# Antibody Fv design against a Clostridium carrier domain-containing protein

The target was a carrier domain-containing protein from an unclassified Clostridium.

Target sequence: MEKDAKGKVMETTQDKVVKMIMEAMDSEISENEIREDTNLFEDLEIDSVTILDIVSRVEEEWEISLTDYPELLDEMETVSTFVAFLEKISGGE

Starting Fv, numbered sequentially along each chain: VH: QVQLVQSGAEVKKPGSSVKVSCKASGGRFRISAFSWVRQAPGQGLEWMGSIVILFDMINYAQKFQGRVTITADESTSTAYMELSSLRSEDTAVYYCARKETRSGIHWGQGTLVTVSS VL: DIQMTQSPSSVSASVGDRVTITCRASQGIGKKLNWYQQKPGKAPKLLIYAASKLVSGVPSRFSGSGSGTDFTLTISSLQPEDFATYYCQQTSDKSTFGQGTKVEIK

In silico complex, binder last:
């Protein structure tokens, strides 16, 4: 659990991604059902429309365009791969 | 304000083809799923196929496999459905529908296609 | 393709009645089932998604239940604006609509 210089718990990229998955699933799943190694397609069985919903939410939150990356679907395989991808493209100047 | 505007009504002869367009405005076209649903006069809804544009994922109902082609043109924000080898039983209102979430769906106004000799 | 069998084909009911419509899938579809309302000359309107989730703005007298193969739409107290045709739709593999249920005023 990451903390800022004042000891306050910071919302990580993973925390934000998990929240957006929950919101796209209309809270049918809880935070503890989603771990970093959770496979979005095989474990959660998210349909294609739900994947689009997640993409849209992430794009709005980070103010980025995920549709520019042809590898997007591969990078969304697990929570951890997706988080790493988002950190890479948002920090890659 | 997602809006879908379909092309106008058509009268076709048996054996010909029809291509119906569905022009989308609002939202992000590429992160949408488009479906085509038809309804013959006095009949129920019939799903024909869909395209998930971002992933180029296209599916057709078995009944229409080989006769239907669904495409999309991002540069014009337009989805298309083409039905070939038309028969009189293909007379129907053809709807496009756009989904961006499980609960969010937007429908075009429908396009009447009449197939008669 | 997955077959969806909807029953009854029509219902004659009075305002205030409880109306129940059922839908059966030819194979398991989990909760990947939608319910639509359609009035003459209009596009369908989504009421329920994921078997039981009510779309925002849809009155709470509408409810859905079921999982697997057997699903139910219930209107707890029928209102004049509820006279319409109702369709289930599976979204598990491609998609399929049920045949529809026409709800008419008695």
């Amino acid at each position: 659990m990451e903390k800022d210089a004042k000891g306050k718990v910071m919302e990580t990229t993973q925390d934000k991604v998990v929240k957006m998955i929950m919101e796209a699933m209309d809270s049918e799943i809880s935070e503890n059902e989603i771990r970093e190694d959770t496979n979005l397609f095989e474990d959660l069985e998210i349909d294609s429309v739900t994947i689009l919903d997640i993409v849209s939410r992430v794009e709005e939150e980070w103010e980025i365009s995920l549709t520019d990356y042809p590898e997007l679907l591969d990078e969304m395989e697990t929570v951890s791969t997706f988080v790493a991808f988002l950190e890479k493209i948002s920090g890659g100047e | 304000q997602v809006q879908l505007v379909q092309s106008g009504a058509e009268v076709k002869k048996p054996g010909s083809s029809v291509k119906v367009s569905c022009k989308a405005s609002g939202g992000r076209f590429r992160i949408s799923a488009f479906s085509w649903v038809r309804q013959a006069p006095g009949q129920g809804l019939e799903w024909m196929g869909s395209i998930v544009i971002l992933f180029d994922m296209i599916n057709y109902a078995q009944k229409f496999q080989g006769r239907v082609t669904i495409t999309a043109d991002e540069s014009t924000s337009t989805a298309y459905m083409e039905l070939s080898s038309l028969r009189s039983e293909d007379t129907a209102v053809y709807y496009c529908a756009r989904k961006e979430t499980r609960s969010g769906i937007h429908w075009g106004q429908g396009t009447l296609v009449t197939v008669s000799s | 393709d997955i077959q969806m069998t909807q029953s009854p084909s029509s219902v004659s009911a009075s305002v205030g009645d409880r109306v129940t419509i059922t839908c059966r899938a030819s194979q398991g579809i989990g909760k990947k089932l939608n319910w639509y309302q359609q009035k003459p000359g209009k596009a369908p309107k989504l009421l329920i998604y994921a078997a039981s989730k009510l779309v925002s703005g849809v009155p709470s007298r509408f409810s859905g239940s079921g999982s697997g193969t057997d699903f139910t739409l219930t209107i707890s107290s029928l209102q004049p604006e509820d006279f319409a045709t109702y369709y289930c739709q599976q979204t598990s593999d491609k998609s399929t609509f049920g045949q529809g249920t026409k709800v008419e005023i008695k």

All structures and binding effects described here were computed rather than measured.

## The heavy-chain loops and their light-chain neighbours

Step 1 changed heavy Arg30 to Asn, Leu54 to Tyr and Arg102 to Gln, and light Lys32 to Phe. Predicted affinity fell sharply, and no reliable complex emerged. Heavy Arg102 had formed salt bridges with target Asp26 and Glu28, which neutral Gln cannot reproduce.

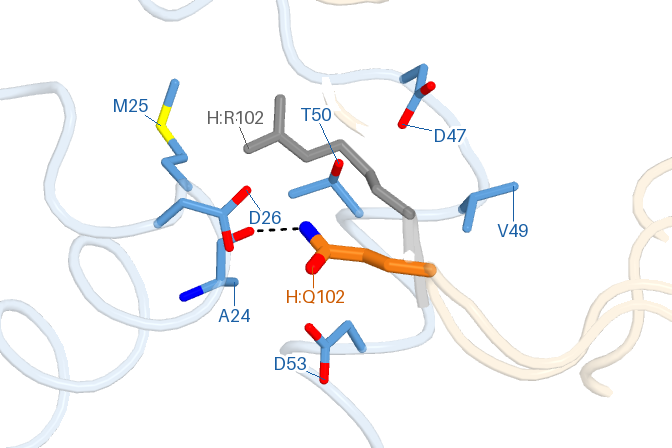
Heavy Arg102 to Gln near target Met25 and Asp26, with the old side chain gray, the new orange and the target blue. Here and below, any dashes link polar atoms that lie close in one sampled model; the text goes by what most predictions agree on, which may be fewer bonds.

Step 2 took heavy Val52 to Phe, Leu54 to Lys and Glu100 to Leu. The predicted effect was strongly negative, leaving the binding mode uncertain. Heavy Val52 and Leu54 had both met target Leu52, a nonpolar surface that may tolerate added bulk or charge poorly.

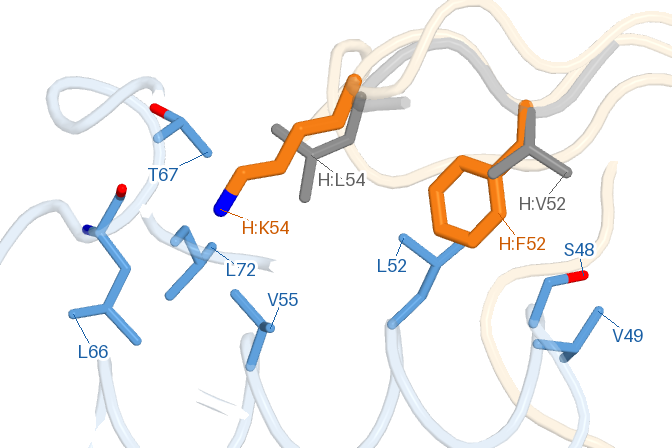
Heavy Leu54 to Lys and Val52 to Phe, overlaid on the parent pose near target Ser48, Leu52 and Thr67.

In step 3, heavy Ile31 to His and Phe55 to Ile, with light Lys32 to Gly, lowered predicted affinity. Heavy His31 hydrogen-bonded to target Glu59 but left Leu52 and Ser56, while heavy Ile55 kept target Leu73 and lost Ile51. The polar gain apparently did not repay the lost packing.

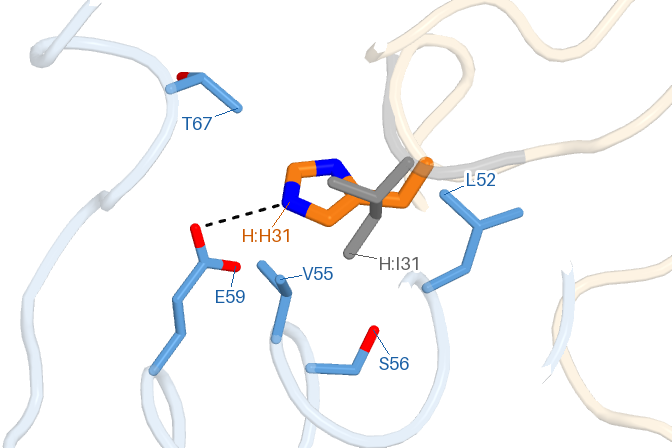
Heavy Ile31 to His near target Leu52, Ser56 and Glu59.

Step 4 converted heavy Arg28 to Gly, Phe55 to Gly and Arg102 to Phe. Predicted affinity dropped steeply, without a dependable pose. The replacements removed both a hydrophobic ring and the charges that had paired with target Glu59, Asp26 and Glu28.

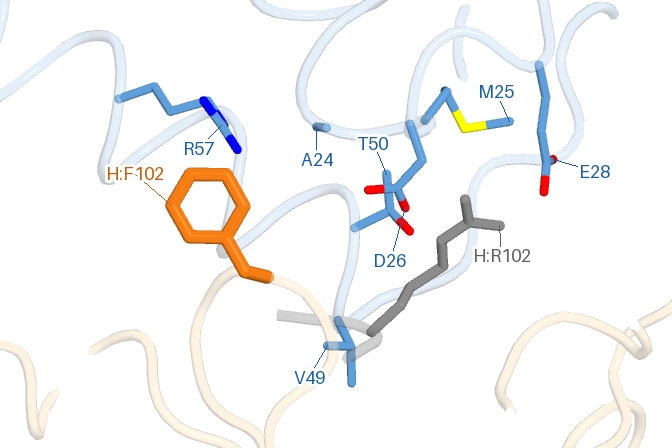
Heavy Arg102 to Phe, overlaid on the parent pose near target Asp26 and Glu28.

Step 5 combined heavy Arg28 to Lys, Ser32 to Tyr and Val52 to Arg with light Tyr49 to Asn, to a strongly negative predicted effect. The Fv could not be placed reliably. Heavy Arg52 may have brought charge against target Leu52, and light Asn49 may have been too short to reach target Asp26.

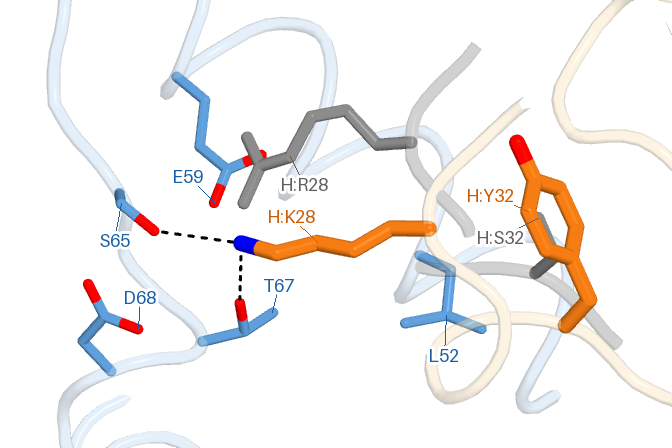
Heavy Arg28 to Lys and Ser32 to Tyr near target Leu52 and Glu59.

Step 6 changed heavy Phe55 to Tyr, Glu100 to Phe and Arg102 to Lys, and light Tyr49 to Asn. Predicted affinity fell far, with no trustworthy complex. Heavy Tyr55 added a hydroxyl to a ring that had faced target Ile51 and Leu73, possibly a poor match.

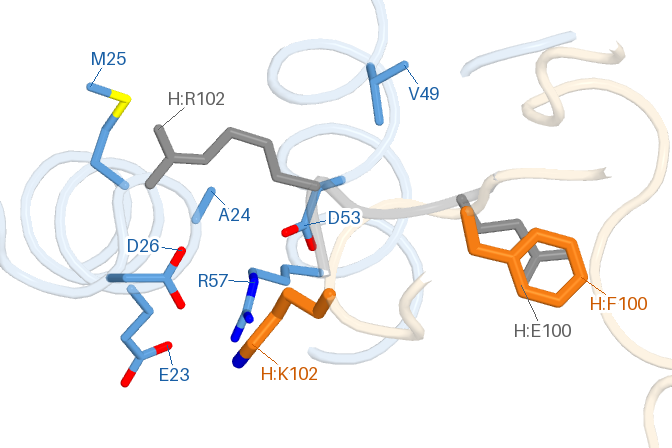
Heavy Arg102 to Lys and Glu100 to Phe, overlaid on the parent pose near target Asp26 and Asp53.

Step 7 took heavy Ser32 to Asn, Ala33 to Tyr, Phe55 to Tyr and Arg102 to Tyr. The predicted effect was strongly negative and the pose unresolved. Heavy Ala33 had only grazed target Val49 and Leu52, but a ring may have exceeded the available room.

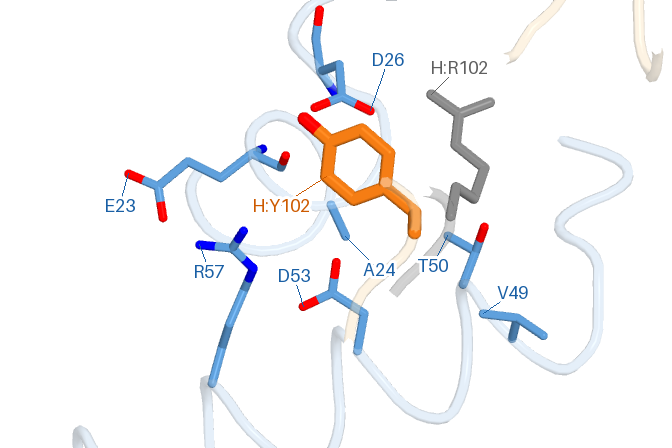
Heavy Arg102 to Tyr, overlaid on the parent pose near target Asp26 and Asp53.

## Around the target helix bearing Val49 and Leu52

In step 8, heavy Ile31 to Leu and Ala33 to Leu, with light Gly30 to Lys, raised predicted affinity, and this variant became the parent sequence. Heavy Leu31 exchanged target Leu52 for Val55 and Thr67 while keeping Ser56, and heavy Leu33 reached target Val49. Light Lys30 added a salt bridge to target Glu45. Closer packing and charge pairing could both have contributed.

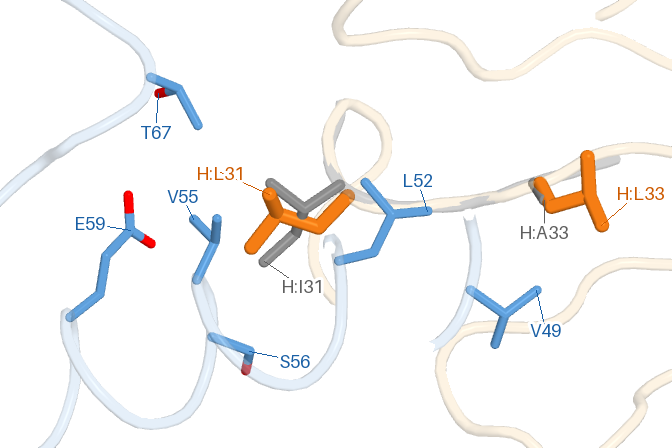
Heavy Ile31 to Leu and Ala33 to Leu near target Val49, Val55 and Thr67.

Step 9 changed heavy Phe55 to Leu, Lys99 to Asn and Arg102 to Leu. Predicted affinity fell sharply. The pose shifted, heavy Leu55 lost target Ile51, and heavy Leu102 had none of the arginine's salt bridges. Heavy Asn99 and Leu33 were both out of contact with target Val49.

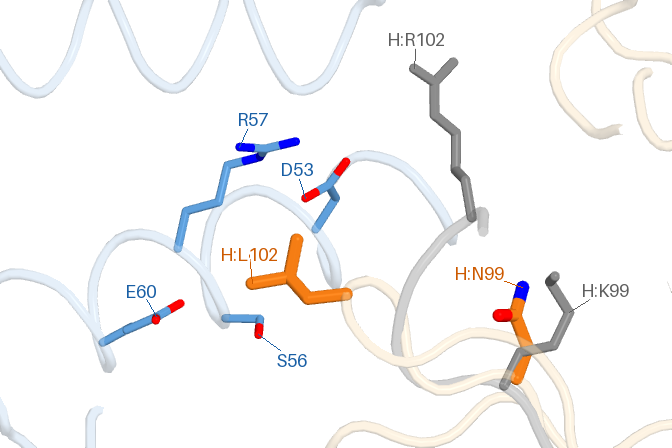
Heavy Arg102 to Leu and Lys99 to Asn near target Asp53, Ser56 and Glu60, with the parent overlaid on the new pose.

Step 10 introduced heavy Val52 to Leu and Thr101 to Pro, and light Lys31 to Leu and Thr91 to Phe. The predicted effect was positive, and all were carried forward. In a shifted pose, heavy Leu52 extended its contact from target Leu52 to Ser48 and Ile51, while heavy Pro101 traded target Asp53 for Leu52 and Ser56. Light Leu31 hydrogen-bonded through its backbone to target Glu28, and light Phe91 covered target Asp47 and Val49. Broader nonpolar coverage of the helix plausibly helped.

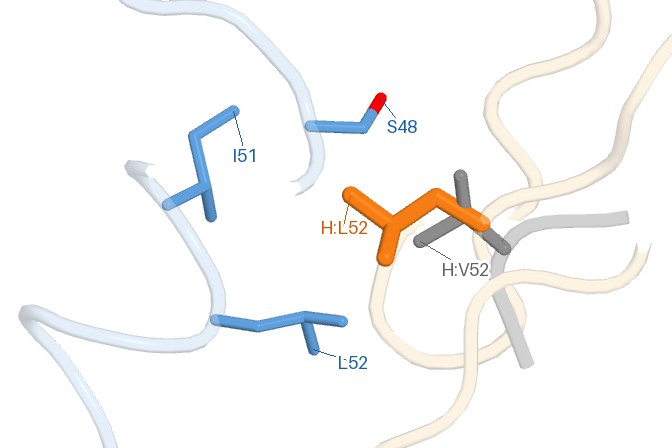
Heavy Val52 to Leu beside target Ser48, Ile51 and Leu52.

With heavy Arg28 to Lys, Leu33 to Phe and Arg102 to Asn in step 11, predicted affinity fell steeply. Heavy Lys28 kept the salt bridge to target Glu59 but lost hydrogen bonds to Ser65 and Thr67, suggesting that charge alone was insufficient. Heavy Asn102 lacked the parent's bridge to target Glu60, and heavy Phe33 gained target Val49 as light Phe91 lost it.

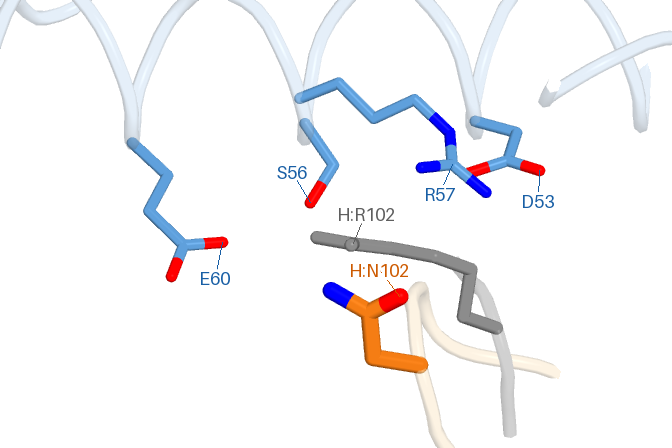
Heavy Arg102 to Asn near target Ser56, Arg57 and Glu60.

## The acidic target loop and the flank around Thr67

Step 12 paired heavy Lys99 to Asn with light Lys30 to Tyr, Leu31 to His and Phe91 to Tyr. Predicted affinity was essentially unchanged, and the parent sequence was retained. Light Tyr30 and His31 still met target Glu28, and light Tyr91 still met target Val49, although heavy Asn99 hardly reached it. These positions appeared fairly tolerant.

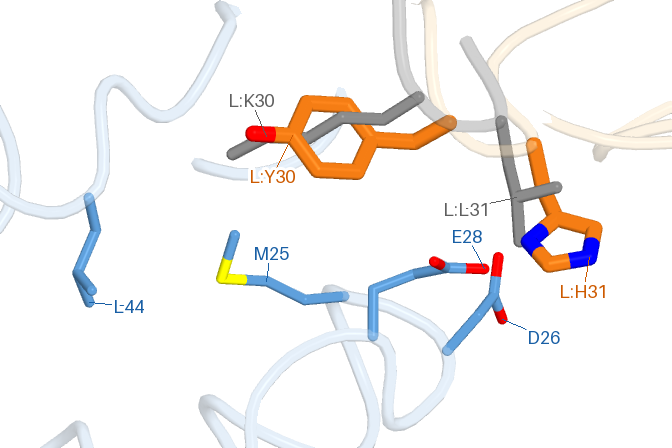
Light Leu31 to His and Lys30 to Tyr near target Asp26 and Glu28.

Step 13 changed heavy Arg30 to Thr, Ser32 to Met, Leu33 to Gln and Leu54 to Gln. The predicted effect was strongly negative, with no credible pose. Polar amides replaced leucines that had rested against target Ser48, Val55 and Thr67, and heavy Thr30 was probably too short to bond to the target Thr67 backbone.

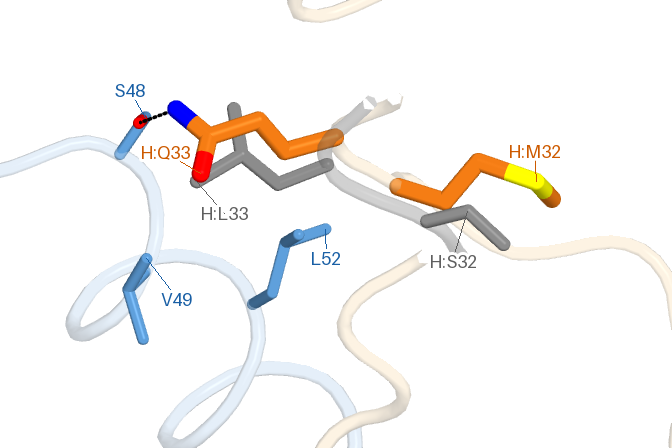
Heavy Leu33 to Gln and Ser32 to Met near target Ser48, Val49 and Leu52.

In step 14, heavy Arg28 to Asn, Arg30 to Ser and Leu52 to Met, with light Phe91 to Leu, greatly reduced predicted affinity. The short replacements for the arginines made no stable contact, abandoning their bonds to target Glu59, Ser65 and Thr67. Heavy Met52 lost target Ile51, and light Leu91 lost target Val49.

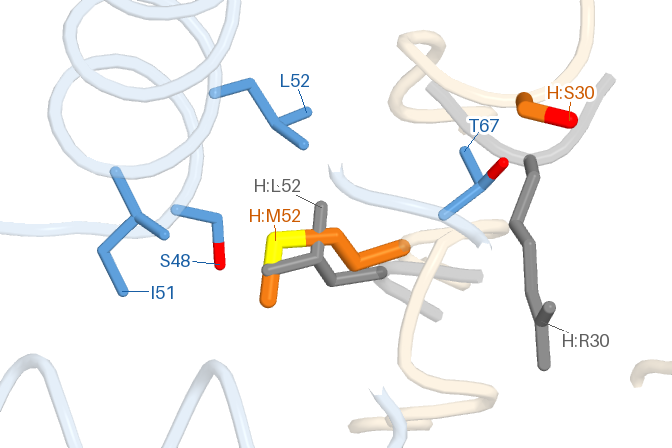
Heavy Leu52 to Met and Arg30 to Ser near target Ile51, Leu52 and Thr67.

## The hydrophobic face and target Asp53

Step 15 took heavy Leu54 to Ile, Met57 to Phe and Lys99 to Tyr. Predicted affinity rose, making this the parent sequence. Heavy Tyr99 kept target Val49, added Leu52 and hydrogen-bonded to Asp53, its ring and hydroxyl suiting this mixed surface. Heavy Phe57 moved from target Ile51 to Leu73, and heavy Ile54 kept Thr67 but not Val55. Light Ser92 and Asp93 also engaged target Asp47, so the gain could not be assigned to one replacement.

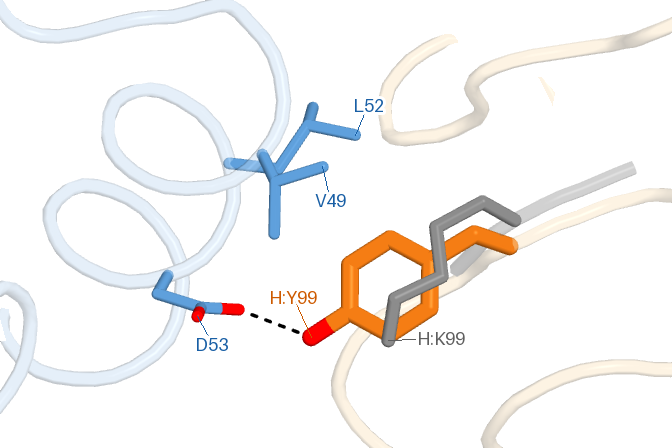
Heavy Lys99 to Tyr beside target Val49, Leu52 and Asp53.

Step 16 combined heavy Arg30 to Asn and Leu52 to Tyr with light Lys30 to His. The predicted effect was strongly negative. Heavy Asn30 lost the hydrogen bond to the target Thr67 backbone, heavy Tyr52 exchanged target Ile51 for Val49, and light His30 scarcely met target Glu28.

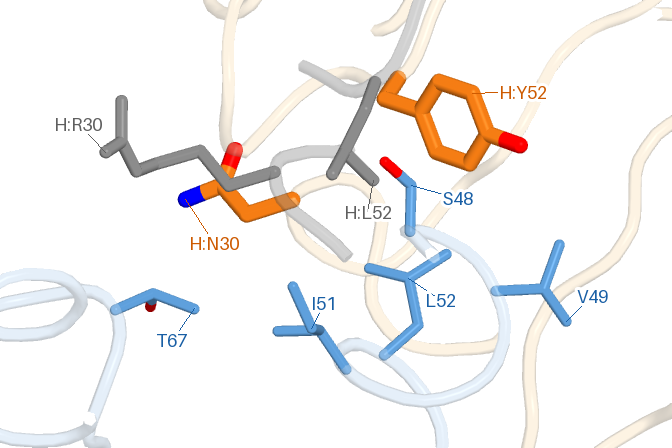
Heavy Leu52 to Tyr and Arg30 to Asn near target Val49, Ile51 and Thr67.

Step 17 changed heavy Leu31 to Val, Leu33 to Ile and Pro101 to Lys, and predicted affinity fell sharply. The shorter heavy Val31 only skimmed target Leu52, Val55 and Thr67. Heavy Ile33 added packing and Lys101 formed a salt bridge with target Asp53, but heavy Tyr99 lost its bond to that aspartate, perhaps through competition.

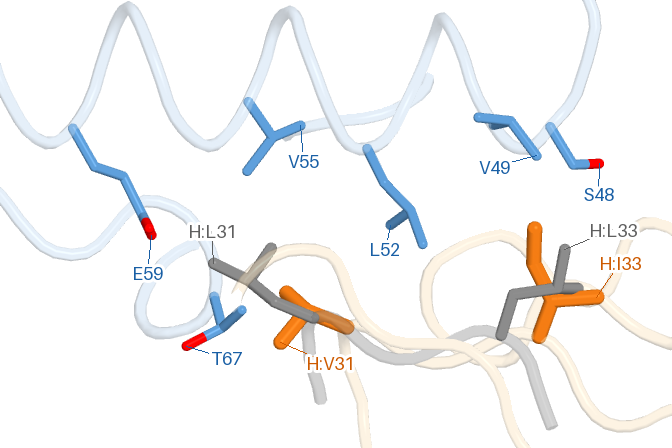
Heavy Leu31 to Val and Leu33 to Ile near target Val49, Leu52 and Val55.

## The interface as a whole

The best design carried the replacements of steps 8, 10 and 15. Its predicted affinity was far above the starting design's, with a confidently modelled interface.

Final sequence: VH: QVQLVQSGAEVKKPGSSVKVSCKASGGRFRLSLFSWVRQAPGQGLEWMGSILIIFDFINYAQKFQGRVTITADESTSTAYMELSSLRSEDTAVYYCARYEPRSGIHWGQGTLVTVSS VL: DIQMTQSPSSVSASVGDRVTITCRASQGIKLKLNWYQQKPGKAPKLLIYAASKLVSGVPSRFSGSGSGTDFTLTISSLQPEDFATYYCQQFSDKSTFGQGTKVEIK

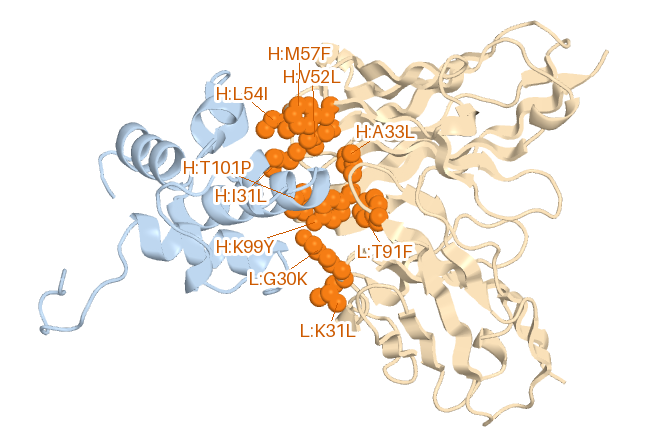
The final complex, with the target pale blue, the Fv pale orange and side chains differing from the start as orange spheres.

Because replacements came in groups, preferences at single positions remained inferences. The predictions favored nonpolar coverage of the target helix from Ser48 to Ser56, using Leu at heavy 31, 33 and 52, Pro at heavy 101 and an aromatic ring at light 91. Phe at heavy 55 and 57 covered the target patch around Leu73, and heavy Tyr99 combined packing with a bond to target Asp53.

At the edges, they favored Arg at heavy 28 and 30 for target Glu59, Ser65 and Thr67, with light Lys32 and Lys53 opposite target Asp47 and Asp26. Every variant replacing heavy Arg28, Arg30, Phe55 or Arg102 had lower predicted affinity, although the final contacts did not explain a need for Arg102. The predictions also disfavored aromatic rings at heavy 33 and 52, charged or amide side chains at heavy 52 and 54, and new polar bonds gained at the expense of helix packing.